Student: The target is heme oxygenase from Gluconobacter wancherniae: MNATSEQPEITDPLNMLRQISRRAHEAVDAAYSAYDLAVSQQYCAFLEAHACALFAAEAFLHMCPVIADWRPRASLLREDLKELEIAEPAALSLVLQPSTPEAWGVLYVLEGSRLGGRVLSARVPPGHPKAYLSAGHAKGEWVEFLAQLRSRLSVQSLDEQQRTISAVQATFGLFEQAARISPV

The starting minibinder is: MTQEELAELLKNDEFNELTFDKLGEELFDKEKKRRKEEEGTFDDDKEDETFYDFMAELYYKVRPNAQF

In silico complex, binder last:
Amino acid sequence: MNATSEQPEITDPLNMLRQISRRAHEAVDAAYSAYDLAVSQQYCAFLEAHACALFAAEAFLHMCPVIADWRPRASLLREDLKELEIAEPAALSLVLQPSTPEAWGVLYVLEGSRLGGRVLSARVPPGHPKAYLSAGHAKGEWVEFLAQLRSRLSVQSLDEQQRTISAVQATFGLFEQAARISPV
Amino acid sequence: MTQEELAELLKNDEFNELTFDKLGEELFDKEKKRRKEEEGTFDDDKEDETFYDFMAELYYKVRPNAQF
């Protein structure tokens, strides 16, 4: 095998993001596994934890819009909290430069979380509001998002790529932090 | 191919998220076509909800421990 003579480099920058995200994603999964969503009080705590992170991440994205048809979920989460009679928690801080490479990283994490949320929504007790967890993509919407993200990553400088990667890590870290400070 | 067969393929390979979405959508489109042609039971007004539930089931089979 010829290690220096190349086959084309791996050229799917989305696969690179998935690889660098794996550990952070697993840490978030571990942090949130403590919540039993079938238990009403634990579902409420789960939503409060998500609110602390989501409100910060979406506030950042509103400063740096990168996709015109992005559908935020903060209002849905607020509706769920209101229906459950839960006071809206204070958002955490997401400290990132408010520019396009960072915004793509934050958006990647938020949009990528919708499918996992839909899976979890099946565990929520009947009669509880679940607008936030149920907010998925329309058919083709996620594939179109990934196509736009790939196009953006393909033209970014090395510095911009690193800023996108750092934003992905910071956003997963934000959700992990939220789970740790909102005890079950 | 069934959802279970596709899930095993995706779980054990180095597929990325785009491959999951593409193959899942292709499988869904075949199932939609089958329901329309063989059963007359597909509700087009609910297609987006049906599609996303289909994809969530597949995702759970690929990543049963997902929380995010």
């Amino acid at each position: 095998m010829n290690a220096t003579s190349e086959q084309p480099e791996i050229t799917d920058p989305l696969n690179m993001l998935r690889q660098i995200s794996r550990r952070a994603h697993e840490a978030v999964d571990a942090a949130y596994s403590a919540y039993d969503l079938a238990v009403s009080q634990q579902y409420c705590a789960f939503l409060e934890a998500h609110a602390c992170a989501l409100f910060a991440a979406e506030a950042f994205l509103h400063m740096c819009p990168v996709i015109a048809d992005w559908r935020p979920r903060a209002s849905l989460l607020r509706e769920d909290l209101k229906e459950l009679e839960i006071a809206e928690p204070a958002a955490l801080s997401l400290v990132l430069q408010p520019s396009t490479p960072e915004a793509w990283g934050v958006l990647y994490v938020l949009e990528g979380s919708r499918l996992g949320g839909r899976v979890l929504s099946a565990r929520v007790p009947p009669g509880h509001p679940k607008a936030y967890l149920s907010a998925g993509h329309a058919k083709g919407e996620w594939v179109e998002f990934l196509a736009q993200l790939r196009s953006r990553l393909s033209v970014q400088s090395l510095d911009e790529q690193q800023r996108t990667i750092s934003a992905v890590q910071a956003t997963f870290g934000l959700f992990e932090q939220a789970a740790r400070i909102s005890p079950v | 191919m069934t959802q279970e067969e596709l899930a095993e393929l995706l779980k054990n390979d180095e597929f990325n998220e785009l491959t999951f979405d593409k193959l899942g959508e292709e499988l869904f489109d075949k199932e939609k076509k089958r329901r329309k042609e063989e059963e007359g039971t597909f509700d087009d007004d609910k297609e987006d909800e049906t599609f996303y539930d289909f994809m969530a089931e597949l995702y759970y089979k690929v990543r049963p421990n997902a929380q995010f």

All structures and binding outcomes here are computed predictions, not measurements.

Would D21->N/F28->Y/R63->G hurt the binder's grip? D21 touches the target's W142 and V143, F28 its K139, and R63 its H25 and D29.

Tutor: Yes, predicted binding weakens. No reliable pose emerges, so the cause is unclear, though glycine cannot keep R63's salt bridge to target D29.

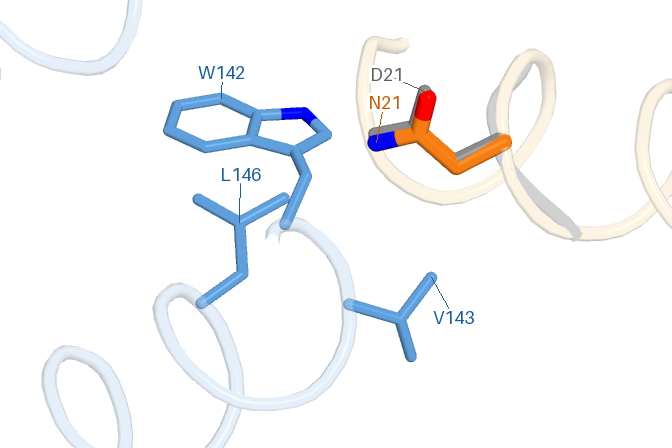
D21->N overlaid on the earlier pose, with the old side chain gray, the new one orange, and target W142, V143 and L146 blue. Only one of the repeated predictions is pictured each time, with dashes for its possible hydrogen bonds; a bond that most other predictions lack is treated as absent in the text.

Student: What is the expected effect of N16->S, in a binder loop resting against target R18?

Tutor: Essentially none. Serine only grazes target N15 and R18, suggesting that the asparagine's packing contributes little.

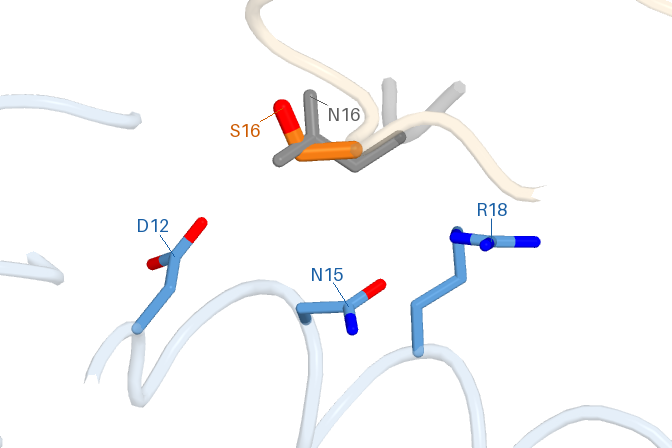
N16->S with target D12, N15 and R18.

Student: Y52, in binder helix 3, hydrogen-bonds to target L115's backbone and lies against L115, R118, G136 and H137. Does Y52->K outperform the starting design?

Tutor: It does in the predictions, and becomes the reference. Lysine leaves L115 but keeps the other partners. Binder E49 gains a salt bridge to target R118, and binder F51 and A56 gain packing, although binder E47 loses its bridge to target K139. Removing the ring may let its neighbors settle closer.

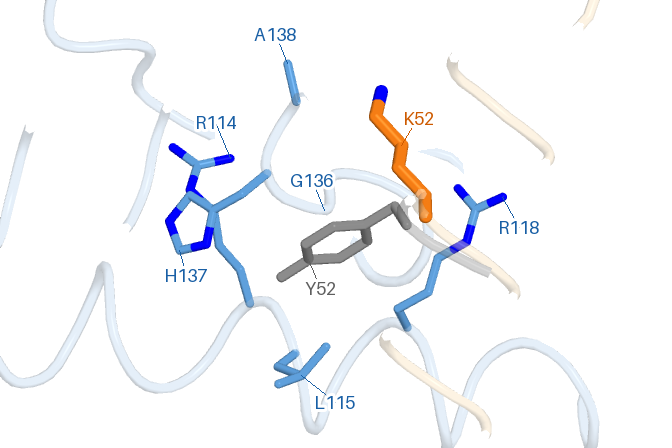
Y52->K with target L115, R118, G136 and H137.

Student: Does Y59->N reduce binding? This helix 3 tyrosine covers target L115, G116 and V119.

Tutor: Yes, predicted binding falls sharply. There is no dependable pose to inspect, but a small polar amide probably cannot replace a ring on that nonpolar patch.

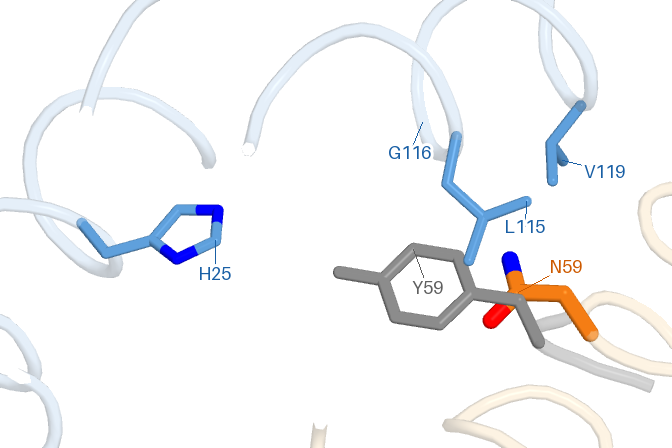
Y59->N overlaid on the earlier pose, with target L115, G116 and V119.

Student: With K30->E/F51->Y/K52->Q, would binding suffer? K30 has no steady partner, F51 touches target A138 and K139, and K52 touches target R118, G136 and H137.

Tutor: No, it is expected to hold, and the reference stays. Y51 preserves the ring's packing. Q52 adds hydrogen bonds to target R118 and the G136 backbone, while binder E49 loses its salt bridge, so gains and losses may cancel.

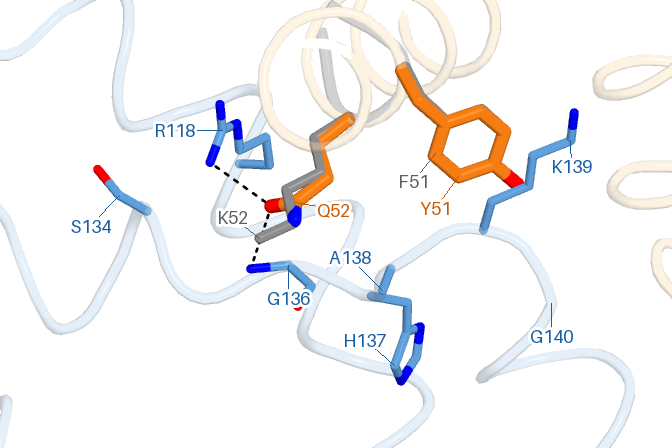
F51->Y/K52->Q with target R118, G136, A138 and K139.

Student: Does F15->L/E25->R/A56->P make a better or worse binder? F15's backbone bonds to target R18, E25 bonds to target G140's backbone, and A56 sits against target R118 and V119.

Tutor: A much worse one, by prediction, with no trustworthy pose. Proline may distort helix 3, and arginine may repel target K139, but the mutations' effects cannot be separated.

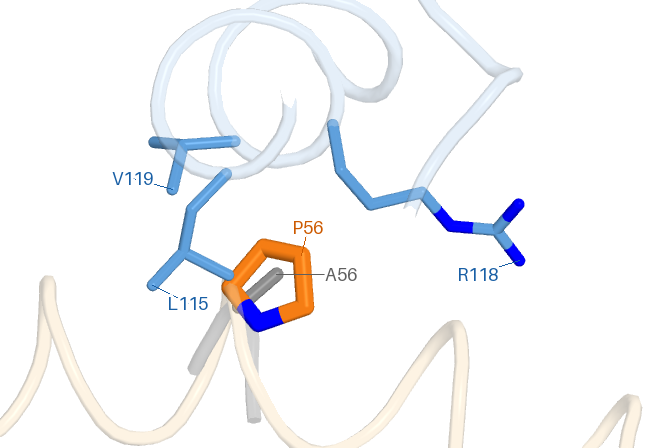
A56->P overlaid on the earlier pose, with target L115, R118 and V119.

Student: Would N16->H loosen the grip? In the reference, N16 only brushes target R18.

Tutor: No, modelled binding holds steady, and N16 stays. Histidine makes the same glancing contact, again suggesting a tolerant position.

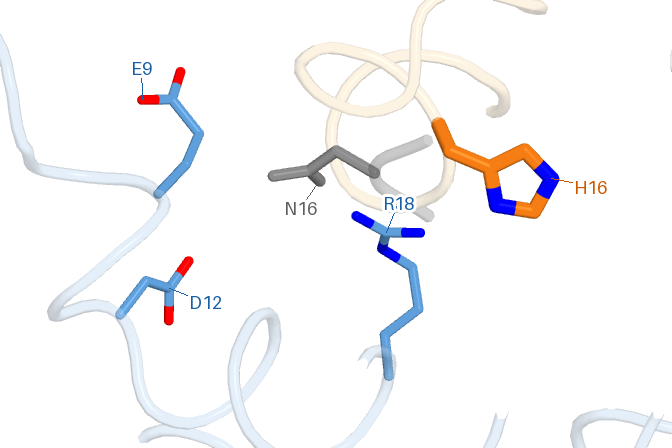
N16->H with target E9, D12 and R18.

Student: Binder Q67, in the tail, lies against target D29, Y32 and S33, with its backbone bonded to that aspartate. What should Q67->T do?

Tutor: It is expected to have no real effect, so it is not kept. Threonine adds hydrogen bonds to target D29, while binder D21 loses its bond to target W142. The new bonds may merely repay the cost of displacing water.

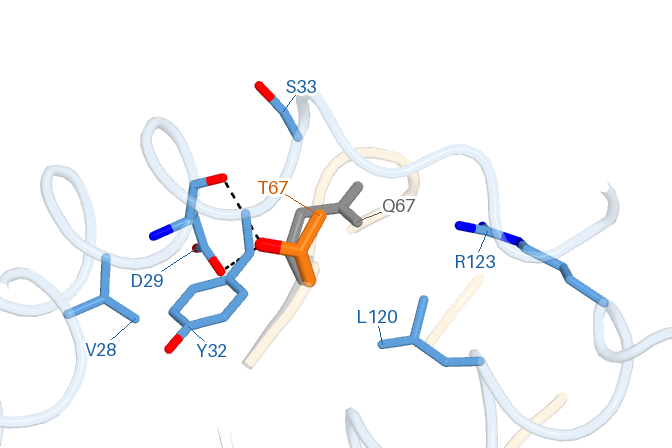
Q67->T with target D29, Y32 and S33.

Student: Does D21->G/K52->Q/Q67->E outperform the reference? D21 meets the target's W142 and V143, K52 its R118, G136 and H137, and Q67 its D29, Y32 and S33.

Tutor: Yes, by a large predicted margin, making this the reference. E67 keeps the glutamine's contacts and adds a salt bridge to target R123. G21 scarcely reaches the target, Q52 hydrogen-bonds to target R118 and G136, and binder L18 gains packing against target L14 and L146. Both the new charge pair and removing a carboxylate from a nonpolar surface could help, but neither is isolated.

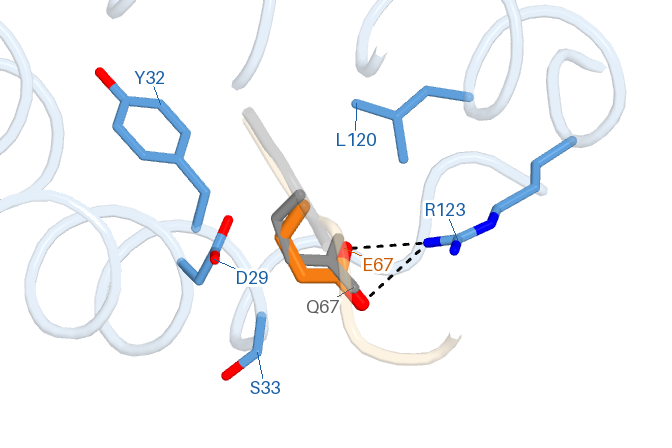
Q67->E with target D29, Y32, S33 and R123.

Student: Does D29->M/D53->N/F68->M reduce binding? Binder D29 and D53 form salt bridges with target K139 and R118, respectively. F68 nestles among target V28, H50, V109, S113, F172 and F175.

Tutor: Yes, computed binding drops. The bridges give way to packing by M29 and a hydrogen bond from N53. M68 stays in the pocket, trading target V109 for Y32. Lost charge pairing, the missing ring or both could be responsible.

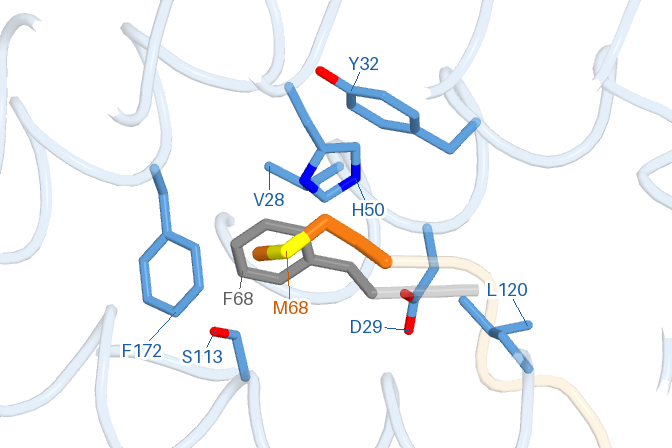
F68->M with target V28, Y32, H50 and F172.

Student: If D13->W/L18->W were made, would binding suffer? D13's backbone bonds to target R18, and L18, in helix 2, touches target L14, V143 and L146.

Tutor: No, it is predicted to stay level, leaving the reference unchanged. W13 loses that bond and just skims target Q7, while W18 also reaches target A147 and R150. The extra bulk seems to fit without a net benefit.

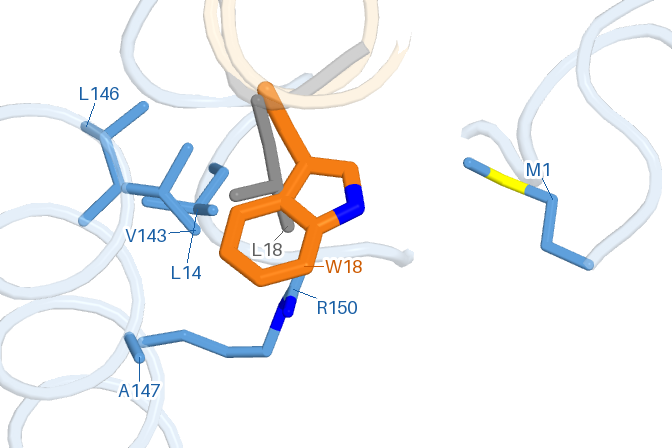
L18->W with target L14, V143, L146, A147 and R150.

Student: Is G21->A/Q52->K better or worse? G21 hardly contacts target W142 and V143, while Q52 bonds to target R118 and G136 and touches H137.

Tutor: Better in the predictions, and both mutations carry forward. A21 rests against target V143, and K52 keeps the packing without the glutamine's hydrogen bonds. Binder L10 also engages target R18. Alanine plausibly steadies helix 2 and suits the nonpolar surface, though its share is unknown.

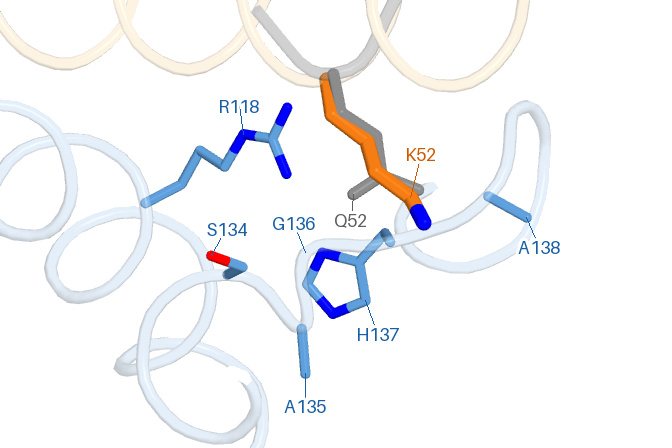
Q52->K with target R118, G136 and H137.

Student: Would F15->I hurt the grip? This loop residue only grazes target N15.

Tutor: No, predicted binding improves, and this design becomes the reference. I15 is just as peripheral, so its own contacts do not explain the gain. The loop may adjust the wider fit: binder E17 now leans on target Y108, binder F20 meets target W142, and binder K52 bonds to target A135's backbone.

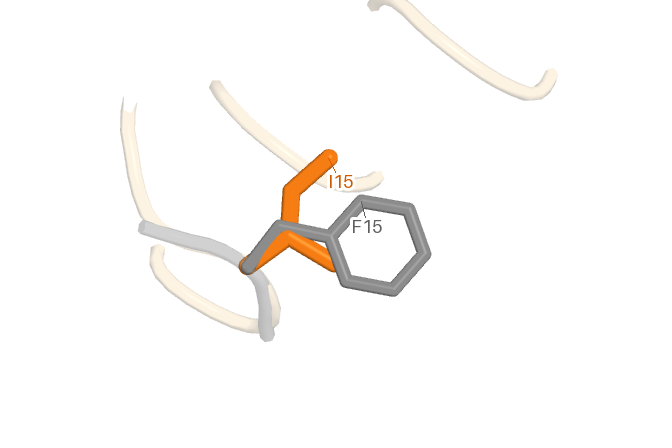
F15->I, with no target residue near enough to draw.

Student: What is the expected effect of F51->K, where the helix 3 ring lies against target A138 and K139?

Tutor: It is expected to diminish binding greatly. Lysine finds no stable contact, and binder F20 and A21 lose their packing against target W142. Since tyrosine is tolerated in an earlier design, this site probably favors a ring, and a positive charge may be unwelcome beside target K139.

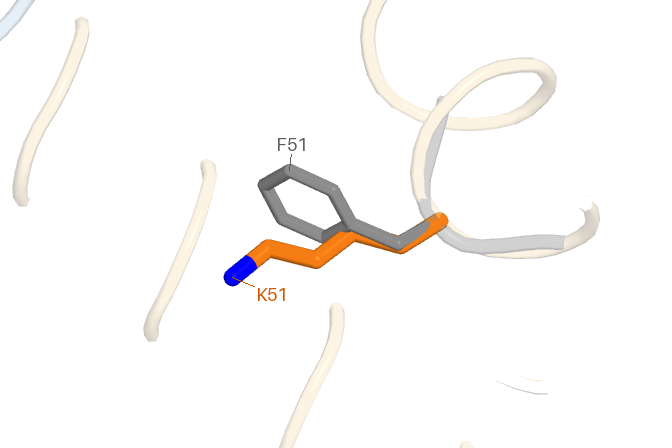
F51->K with the old binder overlaid on the new pose and no target residue near enough to draw.

Student: Does R63->Y outperform the reference? This loop arginine touches and hydrogen-bonds to target H25 and forms a salt bridge with target D29.

Tutor: No, predicted performance is on par, so R63 stays. Tyrosine gives up those polar links but still lies against target H25 and hydrogen-bonds to target R18, which may compensate.

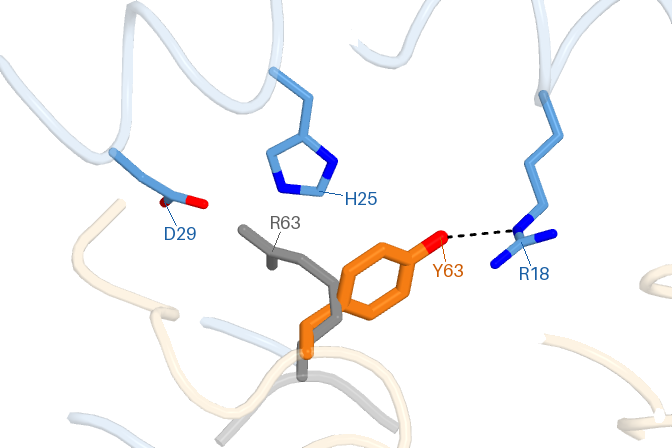
R63->Y with target R18, H25 and D29.

Student: Does F51->K/Y59->I reduce binding? F51 contacts target A138 and K139, and Y59 contacts target L115 and G116.

Tutor: Yes, the predicted loss is large. K51 barely reaches target K139 and G140, I59 retains only target L115, and helix 2 loses packing against target W142 and V143. F51->K alone is already very damaging, so the cost of Y59->I is uncertain.

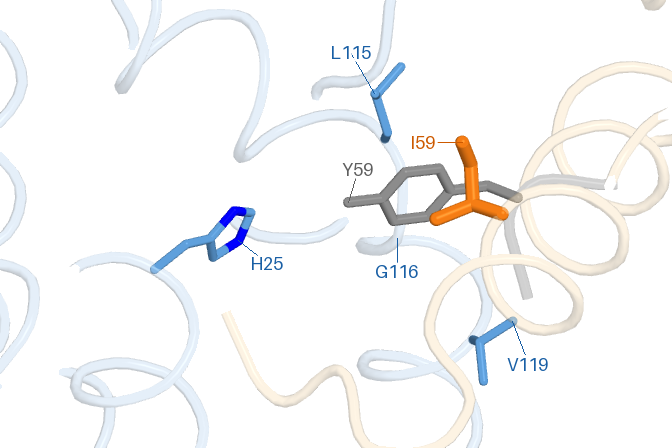
Y59->I with target H25, L115, G116 and V119.

Student: Which design ranks best overall?

Tutor: The one carrying F15->I/D21->A/Y52->K/Q67->E, predicted to bind far better than the start: MTQEELAELLKNDEINELTFAKLGEELFDKEKKRRKEEEGTFDDDKEDETFKDFMAELYYKVRPNAEF

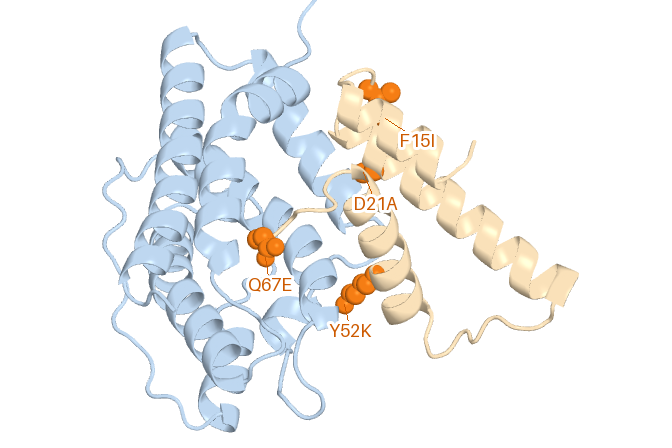
The final complex, with the target pale blue, the binder pale orange, and side chains that differ from the start as orange spheres.

Student: What does this target want from a binder?

Tutor: The predictions most clearly favor aromatic rings at binder position 51, against target A138 and K139, and at 59, against target L115 and G116. They also prefer lysine to tyrosine at 52 and isoleucine to phenylalanine at 15.

With less certainty, since the mutations come in groups, they favor alanine at 21 beside target W142 and V143, and phenylalanine at 68 in the pocket lined by target F172 and F175. The same holds for acidic residues at 29, 53 and 67, facing target K139, R118 and R123, respectively.

Binder position 16 tolerates serine or histidine, and 63 accepts arginine or tyrosine against target H25. Extra bulk or hydrogen bonds do not guarantee a gain. The predictions argue against lysine at 51, a small polar residue at 59 and, probably, proline within helix 3.